Side-chain edits to a minibinder against a STAS/SEC14 domain

A phenylalanine on a helix, flanked by acidic and polar neighbours, marked the binding site on the target, a STAS/SEC14 domain-containing protein from an Ignavibacteriales bacterium. A 94-residue minibinder faced it with a set of β-strands. All structures were predicted, and every outcome was computed from them rather than measured.

Target sequence: MTKEIKVSESGKYIIVRVNEDMTRALAESLGLEVMHLGNRKDINKYLYDLRNSRNKESINANYIFANQDLKRLEPNLSNTIAMLTSPNDKSHDFIETVLRNAGYNVRLFVVEEEAIAWLEEASNIL

Starting binder, the first running best: MTKYIVFVSTEINYPGLESSLKPIILEVSSDKELKKEIKKIMKESIKNLPDAKLLSISSRKAPGENPWIGYDLYLIDSKGREIVIKIFVEEIKQ

Here is the predicted structure of the unmutated complex.
Amino acid sequence: MTKEIKVSESGKYIIVRVNEDMTRALAESLGLEVMHLGNRKDINKYLYDLRNSRNKESINANYIFANQDLKRLEPNLSNTIAMLTSPNDKSHDFIETVLRNAGYNVRLFVVEEEAIAWLEEASNIL
Amino acid sequence: MTKYIVFVSTEINYPGLESSLKPIILEVSSDKELKKEIKKIMKESIKNLPDAKLLSISSRKAPGENPWIGYDLYLIDSKGREIVIKIFVEEIKQ
Repeated sequence: MTKEIKVSESGKYIIVRVNEDMTRALAESLGLEVMHLGNRKDINKYLYDLRNSRNKESINANYIFANQDLKRLEPNLSNTIAMLTSPNDKSHDFIETVLRNAGYNVRLFVVEEEAIAWLEEASNIL
Repeated sequence: MTKYIVFVSTEINYPGLESSLKPIILEVSSDKELKKEIKKIMKESIKNLPDAKLLSISSRKAPGENPWIGYDLYLIDSKGREIVIKIFVEEIKQ
């Protein structure tokens, strides 16, 4: 499978597992699909598992994505997004920086348990 | 002549990013000239934080079809807040 999108067993966050390289077009189509599921399930926390996905785009392309493409989707800035990457993979560093600069609550992690803990720390929903 | 795009980001109390990110276009004739321009950008970025002391500079590389070089400038201000200036440099290919 090249990608998988599902609600976690706890129901507190959405898991997006990507097993193909990330491109600008893929990031936009995933964003649409994931936003739709989050809205339907009233979930605003996301785990992007990118351990098998390198960012293929130039830093300029990532800048354009963050400031133009993603803006057209009108995503909720209160969403919390953990990006889980391989320890030796630097290809996602810039997109984290530019998304954070654009106002999104996003962080890179190399340890899955830390990513999940971060997503769940603000998850006391009553 | 070789063109480069440079992005500069300043992060205070990571992860709470509060900088604006705008591209800088450089056109240089050599690696020596590129390094000179990057050092100039570093100096200007530090000057914008007159209350901060530079502690270290590190670098990292992202190889592949669109390779880039990142520089991280680690600073601390007079209130003890940690500041990171991140500089990303990528060649613009025709």

1. Following Glu90→Lys, the binder was predicted to bind far less tightly. The glutamate had touched target Ser58 and Ile59 and hydrogen-bonded to the Ile59 backbone. Lysine kept only the Ile59 packing, probably because its amine cannot accept a hydrogen bond from a backbone amide.

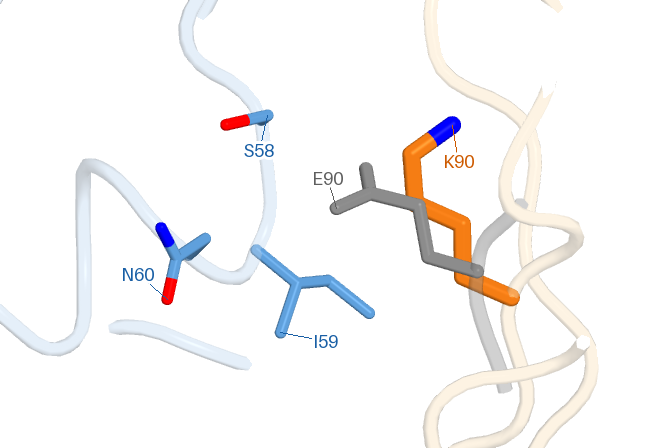
Glu90→Lys beside target Ser58, Ile59 and Asn60, with the old side chain gray, the new one orange and target residues blue. Here and below, any dashes link polar atoms that lie close in one sampled model; only those that persist from model to model count as bonds in the text.

2. Were the binder to take on Phe7→Gln, the expected result would be a loss of binding. The ring had reached target Ile59, Asn60, Tyr63 and Phe94, whereas glutamine reached only Phe94, and binder Leu21 and Pro23 lost hold of Tyr63. A flexible amide may have suited this largely nonpolar patch poorly.

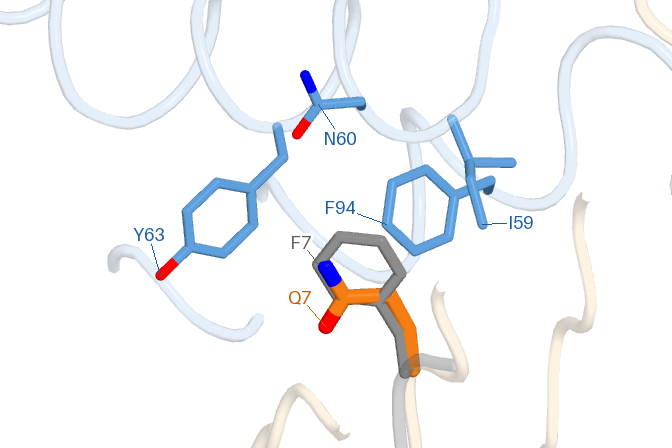
Phe7→Gln near target Ile59, Asn60, Tyr63 and Phe94.

3. The predicted effect of Tyr14→Asn + Pro15→Lys + Phe88→Lys on binding, judged against the running best, was a large reduction. No reliable docking arrangement emerged. Only Phe88 had made steady contacts, with target Phe94 and Thr97, so a charge there was a likely but unproven cause.

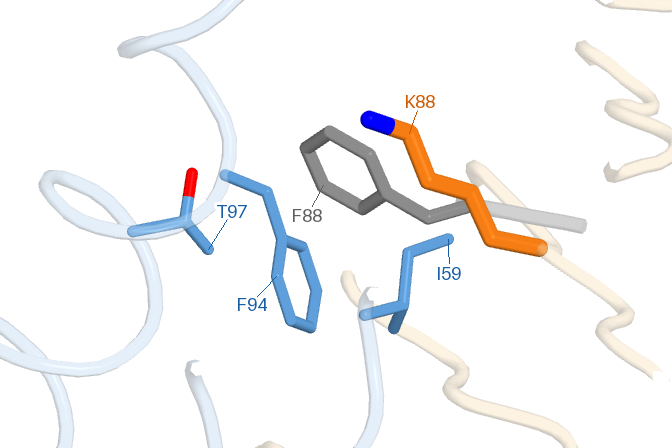
Phe88→Lys near target Ile59, Phe94 and Thr97.

4. The modelled interface after Arg60→Tyr + Asn66→His was plausibly more stable, and this variant became the running best. Tyrosine traded a salt bridge with target Asp93 for packing against Lys90. Histidine kept target Ser58 but lost a hydrogen bond to the Lys56 backbone, while binder Trp68 gained target Ser91 and Phe94. Added packing may have outweighed the polar losses, though neither edit could be credited alone.

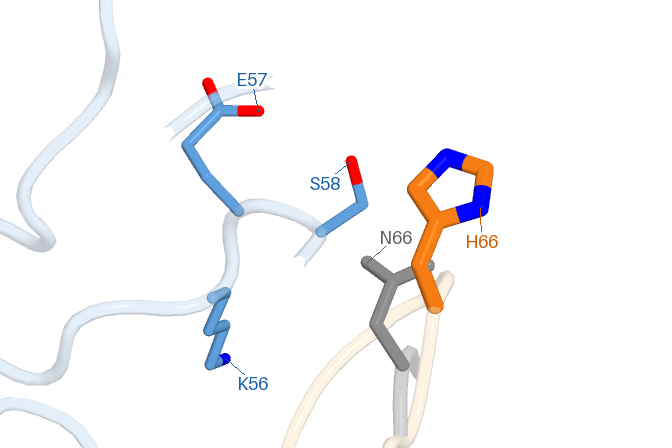
Asn66→His near target Lys56, Glu57 and Ser58.

5. Due to Ala62→Val, the computed interaction was reinforced, and the edit was carried forward. Alanine had made no steady contact, but valine rested against target Lys90 and Ser91. Its branched side chain apparently filled a small gap, offsetting losses that included a salt bridge from binder Lys86 to target Asp93.

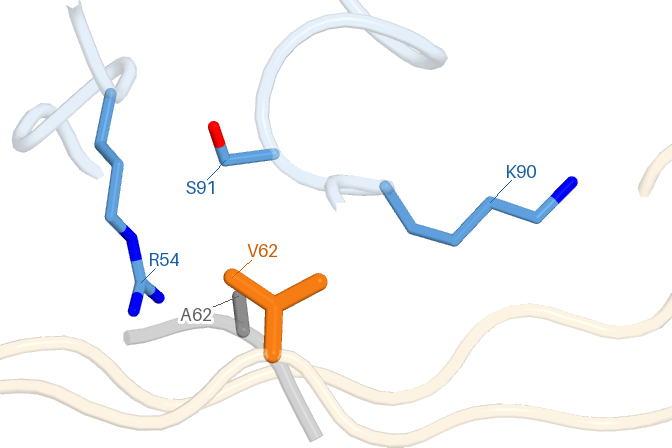
Ala62→Val near target Arg54, Lys90 and Ser91.

6. In a word, the prediction for Glu11→Arg + Phe88→Met was worse. Position 11 switched its salt bridge from target Arg100 to Glu96 and hydrogen-bonded to Thr97, but now placed a positive charge near Arg100. Methionine kept target Phe94 while giving up Asp93 and Thr97. Either repulsion or the missing ring could have been responsible.

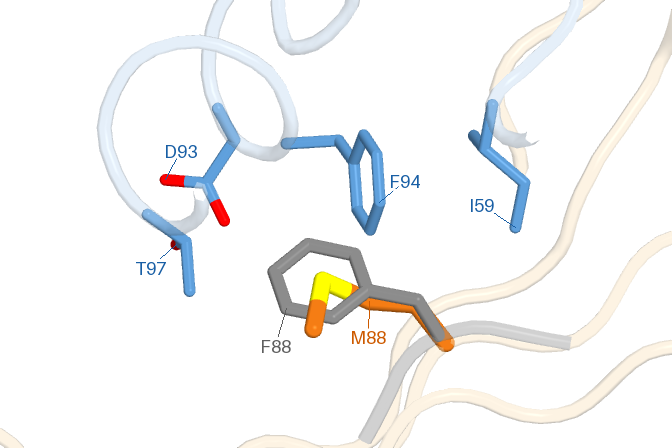
Phe88→Met near target Ile59, Asp93, Phe94 and Thr97.

7. With Leu49→Phe + Val62→Asn + His66→Gly, the binder was expected to bind about as tightly as the running best. Position 49 stayed outside the interface, asparagine lost target Lys90 and Ser91, and glycine left Ser58 and only grazed Lys56. New hydrogen bonds from binder Tyr14 and Pro15 to target Glu96, Leu108 and Arg100 may have compensated.

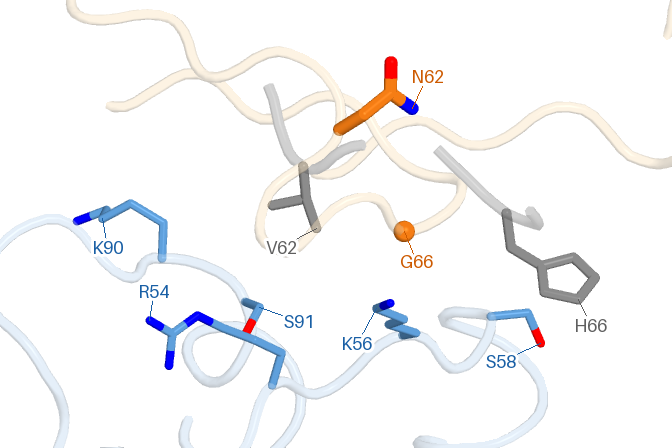
Val62→Asn + His66→Gly near target Arg54, Lys56, Ser58, Lys90 and Ser91.

8. Adopting Phe7→His + Ser20→Asn would, by prediction, leave binding essentially unchanged. Histidine retained target Phe94 but not Ile59 or Tyr63, and position 20 still only brushed Asn101. Binder Leu21 picked up target Tyr63, which might explain why this loss of packing was tolerated when the one with glutamine was not.

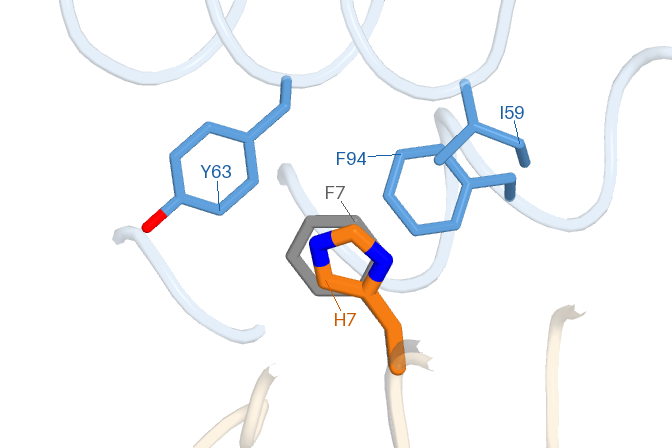
Phe7→His near target Ile59, Tyr63 and Phe94.

9. The effect of Val62→Arg + Phe88→Gln was a sharp reduction in predicted binding. Arginine kept target Ser91, lost Lys90 and approached the like-charged Arg54. Glutamine held only Phe94 of the ring's former partners, and binder Trp68 lost target Ser91 and Phe94. Repulsion and thinner packing may both have contributed.

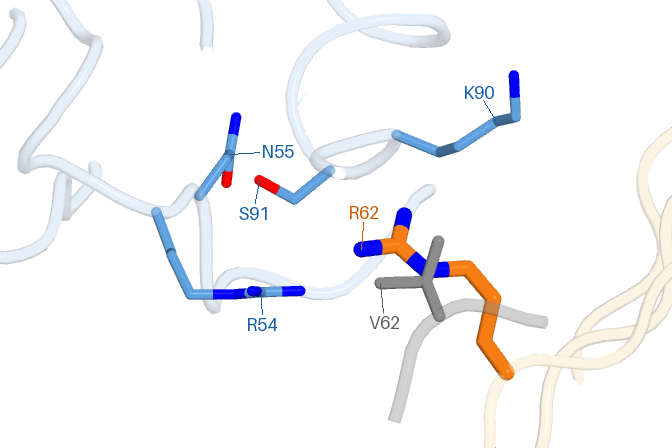
Val62→Arg near target Arg54, Asn55, Lys90 and Ser91.

10. After Tyr60→Lys + Lys86→Arg + Glu90→Ile, the modelled interface was plausibly far less stable. Lysine kept target Lys90 and added a salt bridge to Asp93, and arginine preserved the bridge to Glu96. Isoleucine, however, could not hydrogen-bond to the target's Ile59 backbone, and binder Trp68 lost Ser91 and Phe94. The extra ion pair apparently could not make up the difference.

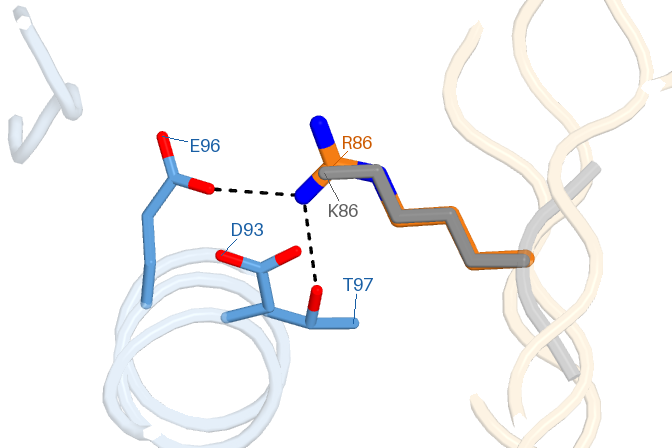
Lys86→Arg near target Asp93, Glu96 and Thr97.

11. Tyr60→Phe left the predicted interaction undisturbed. The ring still lay against target Lys90 and now also touched Asp93. The hydroxyl therefore seemed dispensable, consistent with a contact between an aromatic face and the lysine's hydrocarbon stem.

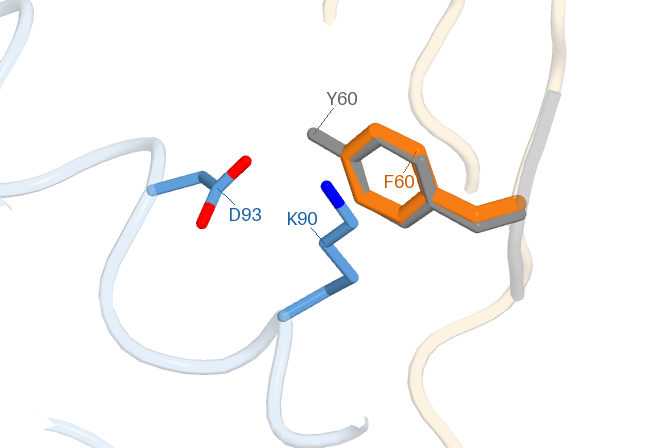
Tyr60→Phe near target Lys90 and Asp93.

12. Summed up in a word, Phe7→Val + Phe88→His was computed to be neutral. Valine kept only target Phe94. Histidine preserved packing on target Phe94 and Thr97, reached Ile59 and hydrogen-bonded to Asp93, so a compact polar ring appeared able to serve this mixed surface.

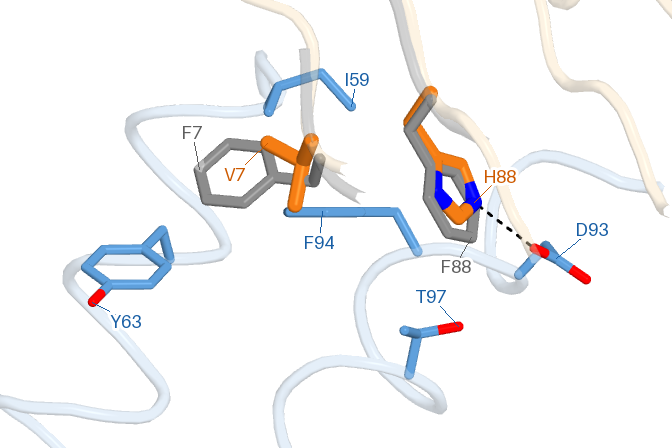
Phe7→Val + Phe88→His near target Ile59, Tyr63, Asp93, Phe94 and Thr97.

13. Following Tyr60→Gln + Trp68→Gln + Phe88→Arg, the binder was predicted to hold the target much less tightly. Gln60 scarcely reached target Lys90, Gln68 kept Ile59 but lost Ser91 and Phe94, and Arg88 kept only Phe94. Replacing these rings together with flexible polar chains probably stripped away too much packing.

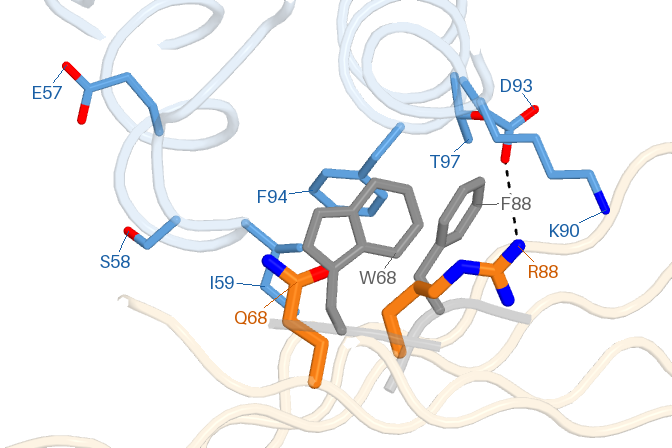
Trp68→Gln + Phe88→Arg near target Glu57, Ser58, Ile59, Lys90, Asp93, Phe94 and Thr97.

14. Were the binder to take on Trp68→Thr, no real change in binding would be expected. Threonine lost target Ser91 and Phe94 and only skimmed Ile59, while binder Ile5 and Leu21 gained Ile59 and Tyr63, respectively. The indole's many contacts thus seemed to overstate its importance.

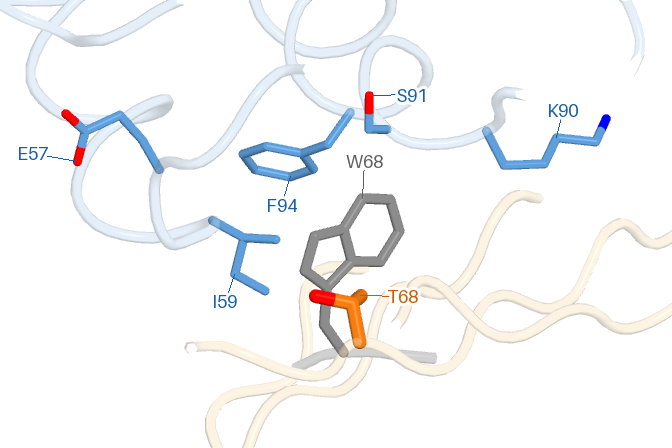
Trp68→Thr near target Glu57, Ile59, Lys90, Ser91 and Phe94.

15. Judged against the running best, the predicted effect of Phe7→Ile + Glu18→Asp was neutral. Isoleucine lost target Tyr63 but retained Ile59 and Phe94, and position 18 made no steady contact either way. An aliphatic side chain appeared sufficient at position 7.

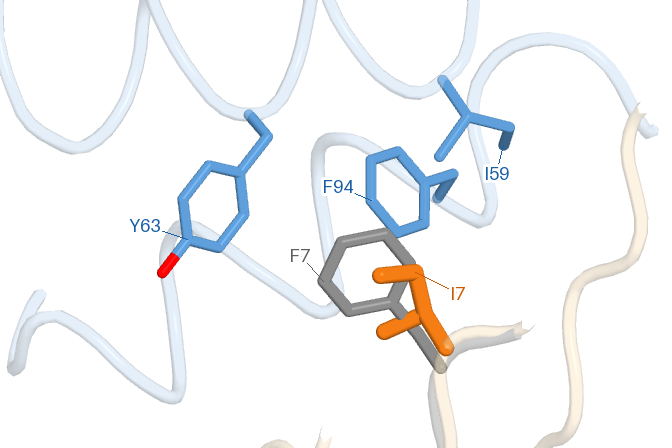
Phe7→Ile near target Ile59, Tyr63 and Phe94.

16. The interface after Asn13→Tyr + Pro15→Gly + Ser19→Thr was modelled as plausibly more stable, and all three edits entered the running best. Tyrosine hydrogen-bonded to target Arg100, where asparagine had no steady partner. Threonine packed against target Asn101 in place of a backbone hydrogen bond, and glycine, like proline, stayed clear. Fuller coverage of this end of the helix may have helped, although no edit was tested singly.

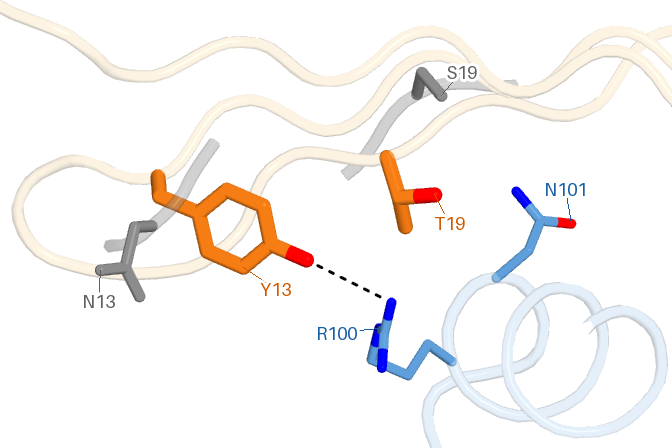
Asn13→Tyr + Ser19→Thr near target Arg100 and Asn101.

17. Due to Leu17→Ile + Asp72→Ala + Lys86→Glu, the predicted interaction was severely undermined. Isoleucine lost leucine's packing on target Arg100. Alanine removed a like charge near target Asp93, but Glu86 introduced another and exchanged the Glu96 salt bridge for a hydrogen bond to Thr97. Charge reversal beside these acids was a reasonable suspect.

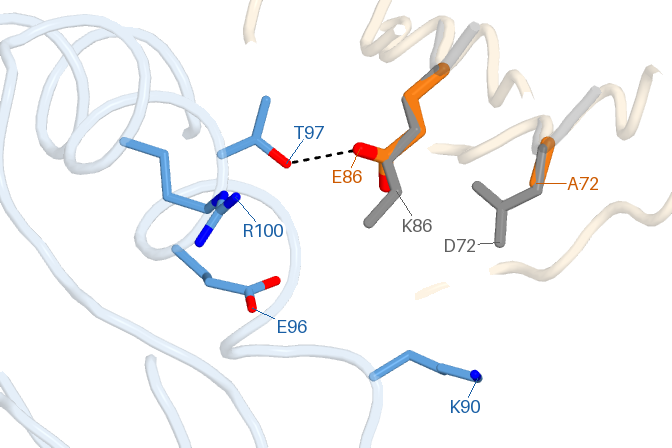
Asp72→Ala + Lys86→Glu near target Lys90, Glu96, Thr97 and Arg100.

18. The computed verdict on Phe88→Trp + Glu90→Gln was far worse. Tryptophan kept target Phe94 and Thr97 but lost Asp93, and binder Trp68 lost Phe94. Glutamine retained all of glutamate's contacts, including the backbone hydrogen bond. These modest shifts did not explain so large a drop, though extra bulk or lost charge might have.

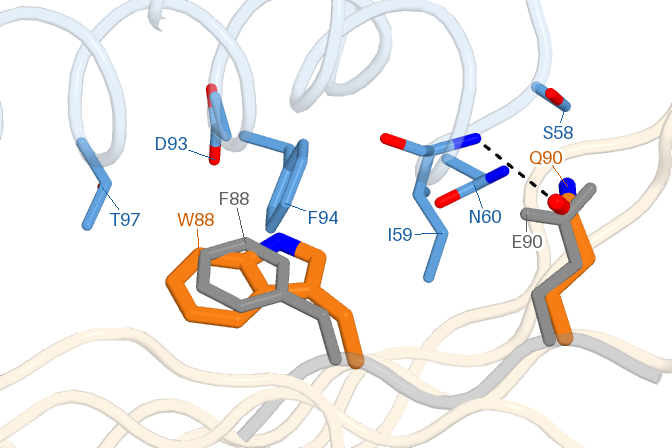
Phe88→Trp + Glu90→Gln near target Ser58, Ile59, Asn60, Asp93, Phe94 and Thr97.

The best design overall was variant 16, carrying Asn13→Tyr + Pro15→Gly + Ser19→Thr + Arg60→Tyr + Ala62→Val + Asn66→His. Its interface was confidently modelled, and it was predicted to bind far better than the starting binder.

Final sequence: MTKYIVFVSTEIYYGGLETSLKPIILEVSSDKELKKEIKKIMKESIKNLPDAKLLSISSYKVPGEHPWIGYDLYLIDSKGREIVIKIFVEEIKQ

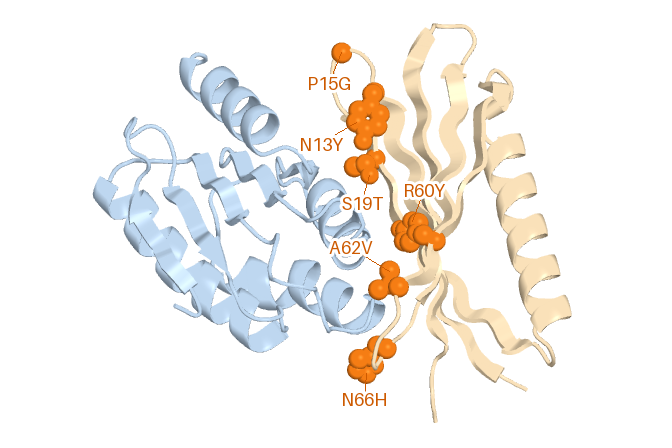
The final complex, with the target pale blue, the binder pale orange and side chains that differ from the start as orange spheres.

Against this target, the predictions favored nonpolar cover over Ile59, Tyr63, Phe94 and Val98, supplied by binder positions 5, 7, 21, 68 and 88. Position 88 suited phenylalanine or histidine, and every variant with a flexible chain or tryptophan there lost ground, though always alongside other edits. Position 7 tolerated isoleucine, valine or histidine but fared worse with glutamine, and position 68 could be small.

Around that core, they favored glutamate at binder position 90 against the target's Ile59 backbone, and an aromatic ring at 60 and valine at 62 beside target Lys90 and Ser91. The best model also paired binder Lys86 with target Glu96, surrounded target Arg100 with Glu11, Tyr13 and Leu17, and set Thr19 against target Asn101. The changes to avoid, on these predictions, were replacing Glu90, removing several aromatic rings at once and, less certainly, bringing like charges toward target Arg54, Asp93 or Arg100.